A histidine in a loop near the N-terminus of the target, a DUF6883 domain-containing protein from Cyanobacteriota, offered a ring that could both pack and hydrogen-bond. The site around it included a hydrophobic patch on the strands and a polar loop near the C-terminus. The binder was a nanobody, and both chains are numbered sequentially, without an antibody scheme.

Target: MLPHADHAIVDEAKICDYLLSDTHPVGRFKARVFRSLGYTVESWTRLRDDLLHHGQTGTVQRIEMSAYGMKVVISATLKGPNGSARPFRTVWLIPDHSNQPRLVTAFPE

Starting nanobody: QLQLVESGGGLVQAGGSMRLSCAASRNVILSSPGWHRQAPGKQRELVAKILDEYIFYADSVKGRFTISRDNTKNTVYLQMNSLKVEDTAVYYCAAGTSSTPGWYWGQGTQVTVSS

Predicted starting complex, target first:
């Protein structure tokens, strides 16, 4: 599981302006996958909570030191509101000055 | 208030060894304890860190430094071997606690490696 998962944060902007954004240059491709699982911007907190759970229950694939802290990659199945499920990876950053992981991105495996 | 107190720093000749200790001021289990250092004119850098069962080292110290902990003493250690002049810095311990999201730094201890 993600180190310090119980302190993890998923920012509203990460979800609404990136992962579920139809117009973000990179995120729009991820948004298609999340929508296929039943996620919507109107209920963005469901995706937030499911990504937090993914970090809390998933398998650590990799931990790397970086210039900004520790980068952690988690793998687990993400089951969306419509019941569809896919294997996903989440990427988290634990800053050098904090025990609070922040979501960087998420994508299907 | 939780305080982290470093000890064990000082002057040592190159090739020597030194052990730093970092103790919590009250009886708490430290979360994500680590050691950072800052040489004059440089940015503070992570040297070693414990994340749950994982231990990480900066490339510059791998094989020479060892981080460890004793939870019964609420203490984190840095064993530094084969010291180089480049290891000269103020060393800071840093950690959270398991019960709060707060993050704490020690005051720092000077390590000076002479040739």

Every structure and every effect on binding here came from computational prediction, and none was measured.

At the start, the binder's CDR1 residues S31 and S32 hydrogen-bonded to that histidine, target H4. In CDR2, L51, D52, Y54 and F56 together covered the target's P3, I63, M65, M70 and I94, with framework L46 also against M65. The binder's H36, W103 and W105 met the target's polar loop, from D96 to N99. Each variant below altered the binder and was compared with the reference, the best design up to that point.

## Variant 1: L51P and G102S

What L51P and G102S did to predicted binding was weaken it. L51 in CDR2 had rested on target P3, M70 and I94, while G102 in CDR3 only grazed target N99. The variant could not be placed with confidence and was dropped. Proline may have cost hydrophobic contact or distorted the loop, but neither change was tested alone.

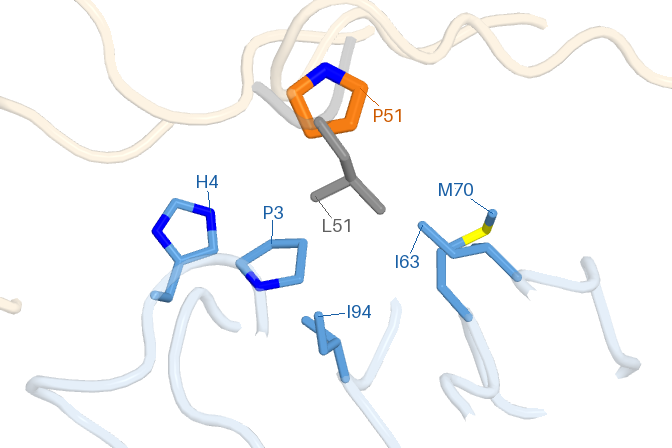
L51P laid onto the earlier pose near target P3, H4, I63, M70 and I94, with the old side chain gray, the new one orange and target residues blue. Throughout, dashed lines are the polar contacts of just the one model drawn; only those that persist from model to model count as bonds in the text.

## Variant 2: L30I

In silico, the L30I variant's affinity was on par with the reference. Neither side chain at this CDR1 position held a steady contact with the target. Binder S31 lost its hydrogen bond to target H4, and binder L51 its contact with target I94, at no evident cost. L30 stayed.

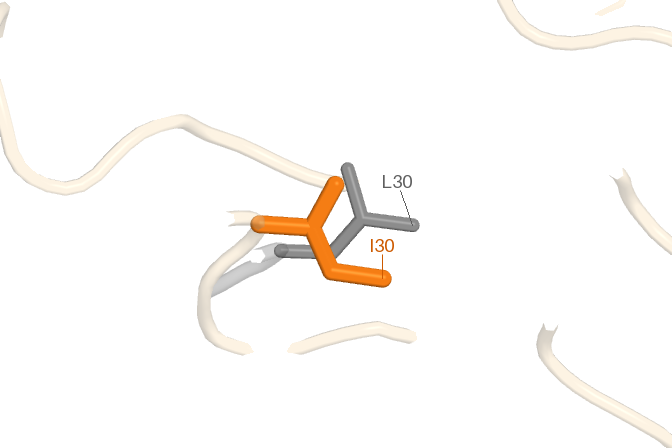
L30I, with no target residue close enough to draw.

## Variant 3: S31R and T100S

S31R with T100S seemed to help predicted binding. In CDR1, serine had reached only target H4. The longer, positively charged arginine kept that hydrogen bond, lay against the same histidine, hydrogen-bonded to target H7 and formed a salt bridge with target D6. Position 100 in CDR3 remained marginal to the interface, so arginine was the likelier contributor, though it was not isolated. Both changes entered the reference.

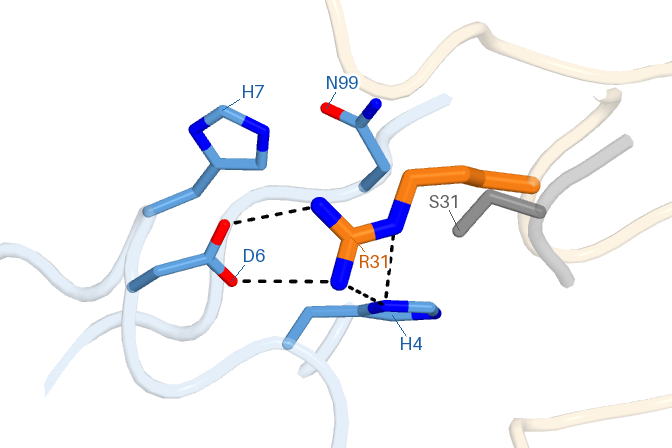
S31R with target H4, D6, H7 and N99.

## Variant 4: R31S and Y57F

For R31S with Y57F, the predicted outcome was a loss of affinity. Serine kept only the hydrogen bond to target H4, and binder T97 lost a backbone hydrogen bond to target N99. Either ring at CDR2 position 57 merely brushed target M65. This fitted a role for arginine's reach without excluding a cost from Y57F, and the reference stood.

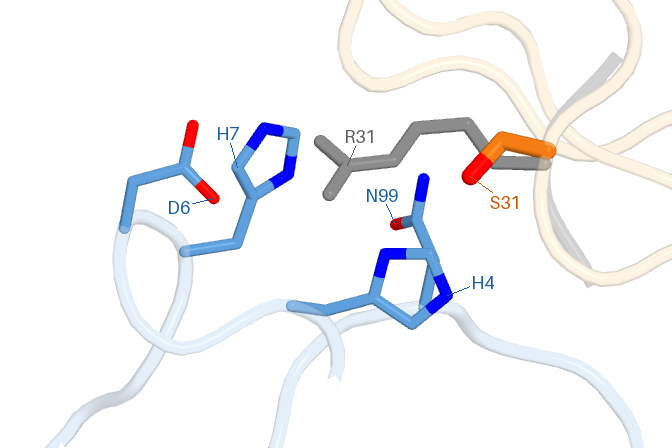
R31S with target H4, D6, H7 and N99.

## Variant 5: R31Y and A58G

The variant with R31Y and A58G was predicted to bind far worse. No reliable pose emerged. Tyrosine lacks the charge to pair with target D6, and glycine in place of A58, which had skimmed target M65, may have loosened CDR2. Neither change was kept.

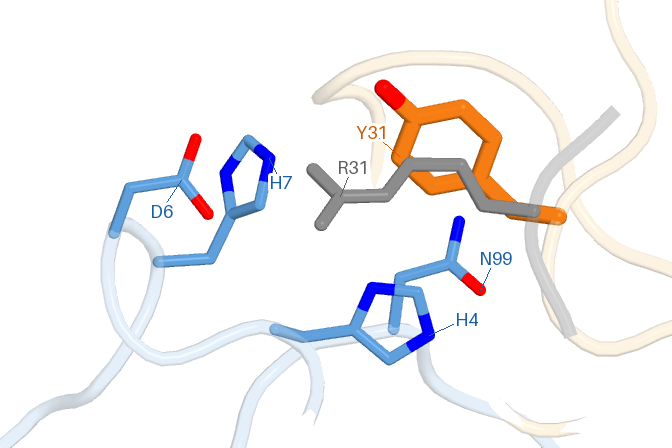
R31Y with target H4, D6, H7 and N99.

## Variant 6: D52E, F56L and G102A

Together, D52E, F56L and G102A left predicted binding about as it was. In CDR2, the longer E52 stayed on target P3 and added a hydrogen bond to the backbone of target H4, while L56 kept target I63 and M70 but gave up M65. A102 in CDR3 grazed target N99. Binder K49 replaced binder L51 against target M70, and binder T97 lost its bond to target N99. Gains and losses may have cancelled, and the reference was unchanged.

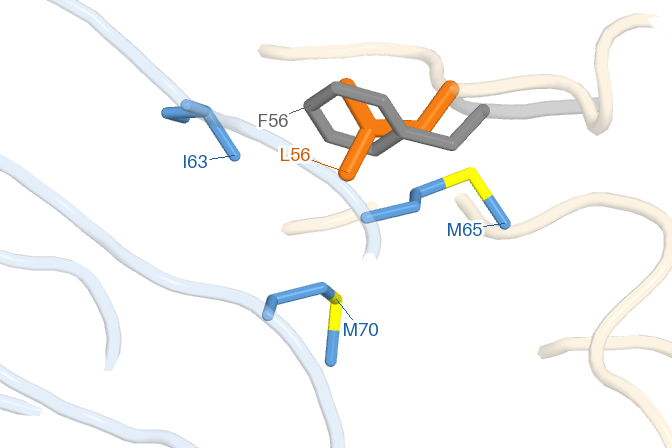
F56L with target I63, M65 and M70.

## Variant 7: D52P and W103N

In silico, affinity with D52P and W103N fell far below that of the reference. D52 had touched target P3, and W103 in CDR3 had lain along target H97, S98 and N99. Proline may have strained CDR2, or asparagine may have offered too little packing surface, but there was no dependable pose to settle it. Both were discarded.

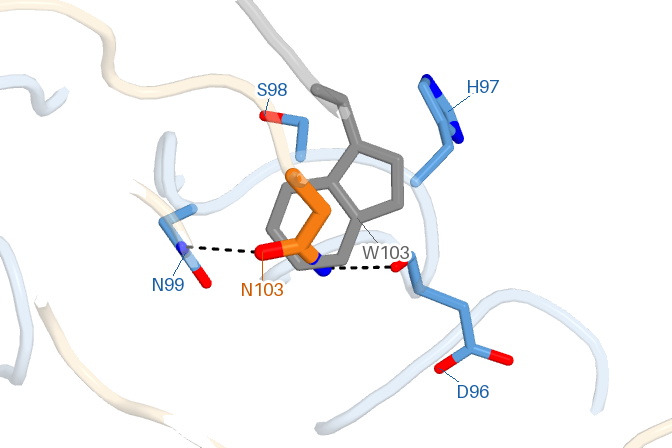
W103N with target D96, H97, S98 and N99.

## Variant 8: R31K and T97M

R31K with T97M seemed to hurt modelled binding. Lysine still leaned on target H4, but made neither arginine's hydrogen bonds nor its salt bridge with target D6. M97 in CDR3 lost the backbone bond to target N99. Positive charge alone apparently could not reproduce the contacts of arginine's broad guanidinium group, although either change could have caused the decline. The reference stood.

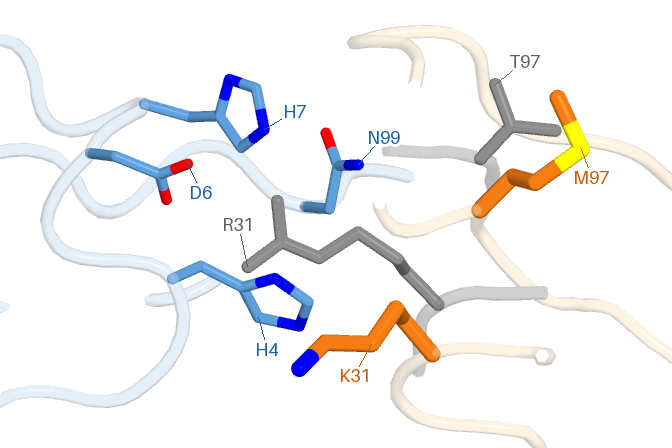
R31K and T97M with target H4, D6, H7 and N99.

## Variant 9: D52E, T97V and W103L

For D52E, T97V and W103L, the predicted outcome was a gain of affinity. E52 again reached the backbone of target H4. In CDR3, V97 gave up the bond to target N99, and the smaller L103 kept target H97 and S98 while leaving N99.

Target N99 instead made a backbone hydrogen bond with binder R31 and a hydrogen bond with binder K49. Target H7 lost its bond to R31 but gained packing from binder P101. A slimmer CDR3 may have allowed this rearrangement, though no single change could be credited. All three were carried forward.

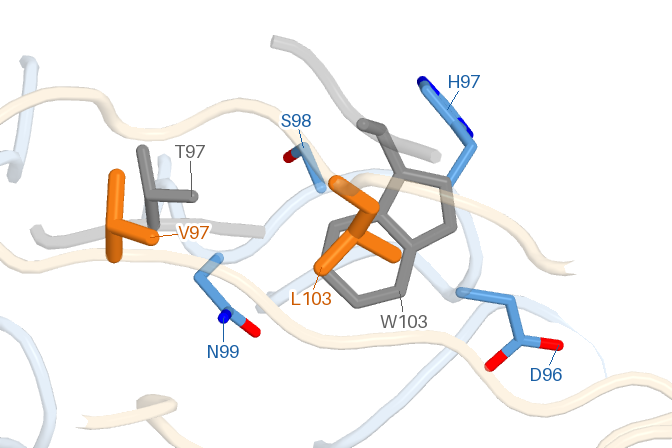
W103L and T97V with target D96, H97, S98 and N99.

## Variant 10: F56L

The F56L variant was predicted to bind far better. Leucine touched target I63 and M70, just as phenylalanine had in this reference. The gains lay nearby: binder L46 now met target M70 and D96, and binder K49 also met M70. Removing the bulky ring plausibly let these neighbours settle closer. The same change had been part of the neutral variant 6, so its value apparently depended on the surrounding residues. This became the reference.

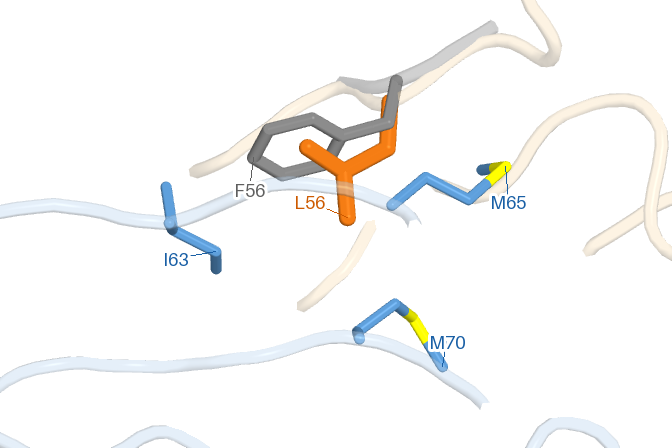
F56L with target I63, M65 and M70.

## Variant 11: K49L

What K49L did to predicted binding was weaken it greatly. K49 in CDR2 had lain against target M70 and hydrogen-bonded to target N99, a double role suited to a hydrocarbon chain with a charged tip. The variant gave no trustworthy pose, but leucine's shorter reach and lack of a polar tip were reasonable suspects. K49 stayed.

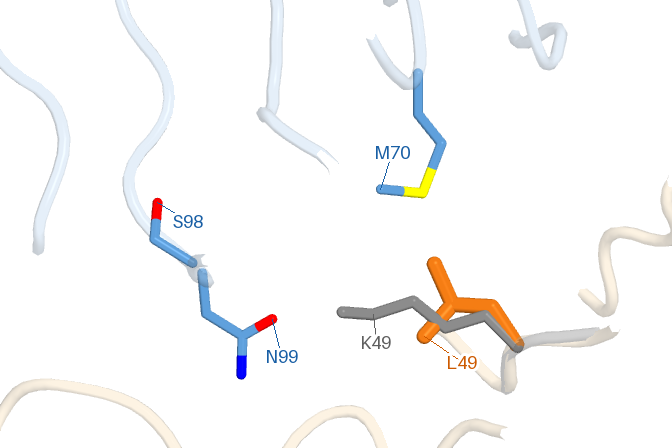
K49L laid onto the earlier pose, with target M70, S98 and N99.

## Variant 12: R31S, E52G and L56F

In silico, affinity declined steeply with R31S, E52G and L56F. S31 only grazed target H4 and N99, with no salt bridge, and G52 lost the packing on target P3 and H4. F56 added target M65, but binder H36 and L46 both lost target D96, and L46 also lost target M70. With contacts lost in several places, the cost could not be apportioned. The reference stood.

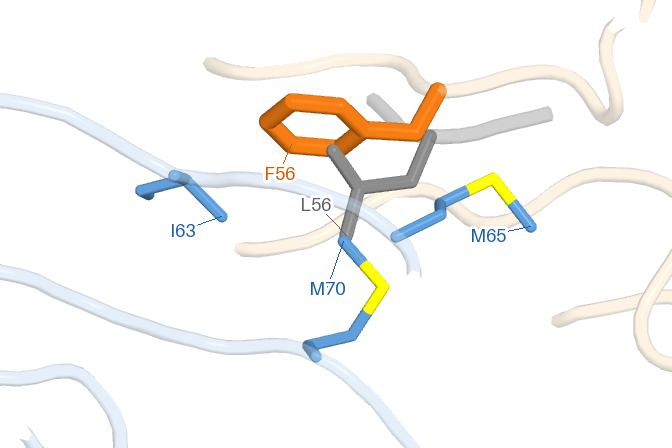
L56F with target I63, M65 and M70.

## Variant 13: R31W and K49L

R31W with K49L seemed to hurt predicted binding badly. The pair removed the residues that had engaged target H4, D6, M70 and N99 from CDR1 and CDR2, and the variant's placement was uncertain. Since K49L alone had been very costly, little could be learned about tryptophan. Neither was kept.

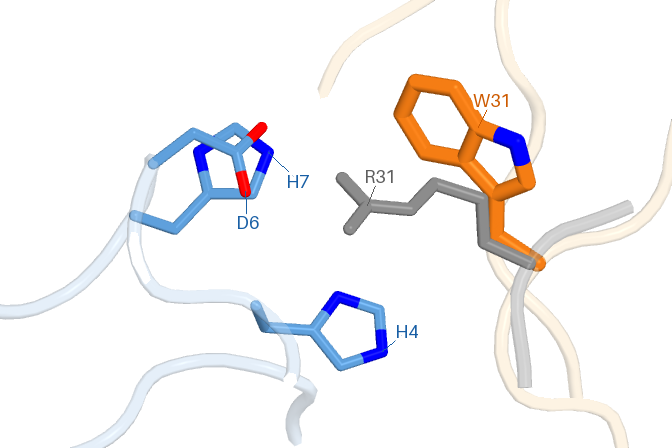
R31W laid onto the earlier pose, with target H4, D6 and H7.

## Variant 14: Y57W

For Y57W, the prediction was a loss of affinity. Tyrosine and tryptophan at this CDR2 position both made only glancing contact with target M65, so the contacts did not explain the result. Y57 stayed.

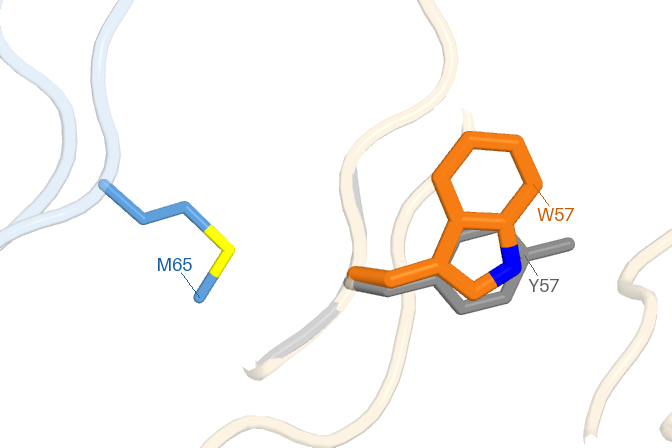
Y57W with target M65.

## Variant 15: L56I and S100R

The variant with L56I and S100R was expected to bind worse. I56 touched target M65 as well as I63 and M70, while binder L46 lost target D96. R100, like serine, scarcely reached target H7. Isoleucine branches closer to the backbone and may have fitted the patch less well, though S100R could have contributed. Both were dropped.

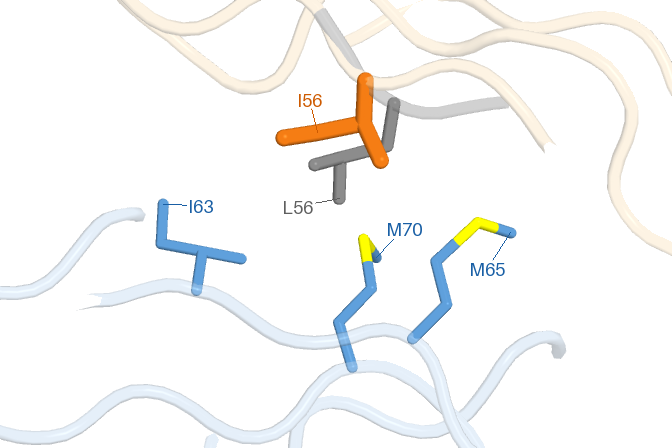
L56I with target I63, M65 and M70.

## Variant 16: S32T and L56N

The computed effect of S32T and L56N was to weaken binding sharply. S32 had both packed against and hydrogen-bonded to target H4, and L56 had covered target I63 and M70. No reliable pose remained. A polar amide would be a poor match for that hydrophobic patch, and threonine's extra methyl might crowd the histidine. The reference was retained.

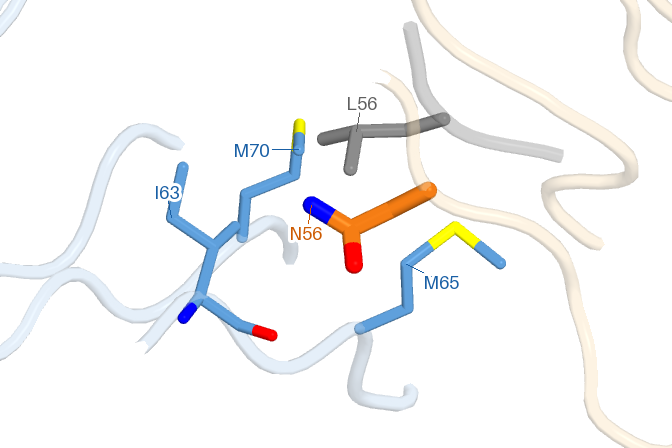
L56N with target I63, M65 and M70.

## Variant 17: Y57H

In silico, the Y57H variant's affinity roughly matched the reference. Histidine brushed target M65 as tyrosine had. This peripheral position seemed to accept a smaller polar ring more readily than tryptophan, but with no gain, Y57 stayed.

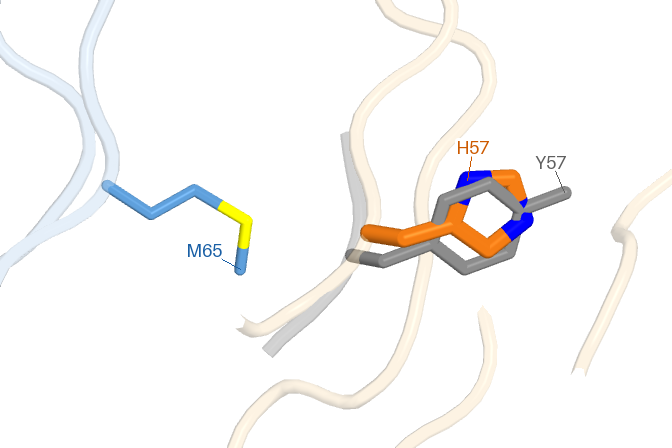
Y57H with target M65.

## Variant 18: E52G, G96A and L103W

E52G, G96A and L103W together seemed to hurt modelled binding severely. E52 had rested on target P3 and H4. In CDR3, G96 had skimmed target N99, and L103 had covered target H97 and S98. Lost CDR2 packing or a crowded CDR3 could have been responsible, but the variant could not be confidently positioned. It was set aside.

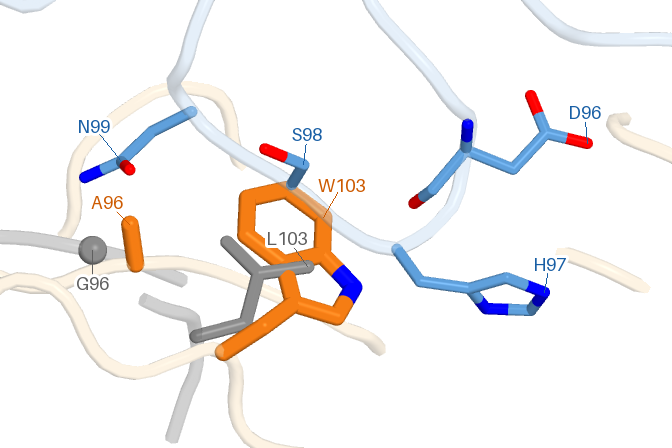
L103W and G96A with target D96, H97, S98 and N99.

## Variant 19: S98G and L103H

For S98G with L103H, the predicted outcome was a large loss of affinity. In CDR3, binder G98 lost serine's backbone hydrogen bond to target H7, although binder S99 gained one. H103 kept the packing on target H97 and S98 and added a hydrogen bond to target N99, while binder L46 lost target D96. Glycine's flexibility or the cost of burying a polar ring may have outweighed the new bonds. Neither change was kept.

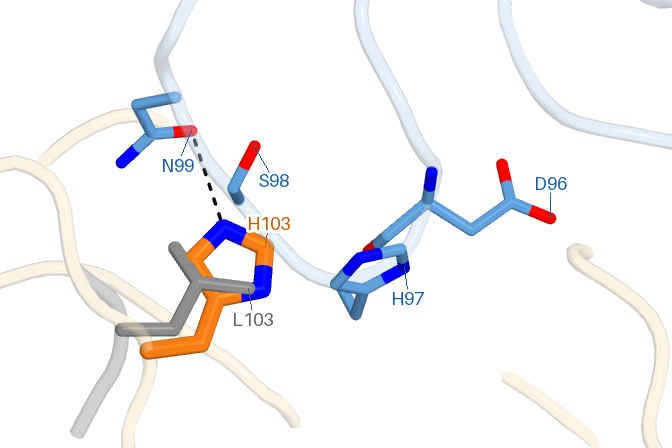
L103H with target D96, H97, S98 and N99.

## The final design

The best design overall was variant 10, which carried S31R, D52E, F56L, T97V, T100S and W103L. It had a confidently modelled interface and was predicted to bind far better than the starting nanobody.

Final nanobody: QLQLVESGGGLVQAGGSMRLSCAASRNVILRSPGWHRQAPGKQRELVAKILEEYILYADSVKGRFTISRDNTKNTVYLQMNSLKVEDTAVYYCAAGVSSSPGLYWGQGTQVTVSS

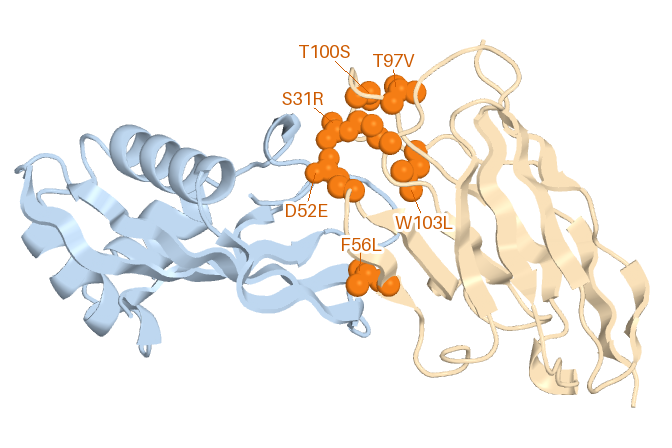
The whole final complex, with the target pale blue, the binder pale orange and the side chains that differ from the start as orange spheres.

## What the target wanted from a binder

Near the target's H4 and D6, the predictions favored arginine at binder position 31, combining packing, hydrogen bonding and a salt bridge. Binder S32 and E52 also lay against H4. Over the target's hydrophobic strands, the clearest preference was for leucine at binder position 56, alongside L46, L51 and Y54. Binder position 49 favored lysine, able to span nonpolar M70 and polar N99 on the target. Along the target's polar loop, the favored design placed a compact, hydrophobic L103, with H36, L46 and P101 completing the binder's contact.

The predictions argued directly against leucine at binder position 49, tryptophan at 57 and, in the final setting, phenylalanine at 56. Less directly, because the changes came in groups, they argued against replacing R31, putting proline at 51 or 52 or glycine at 52, and placing polar residues at 56 or 103. They also favored preserving the contact between binder L46 and target D96, which appeared with the largest predicted gain and vanished in several poorer variants.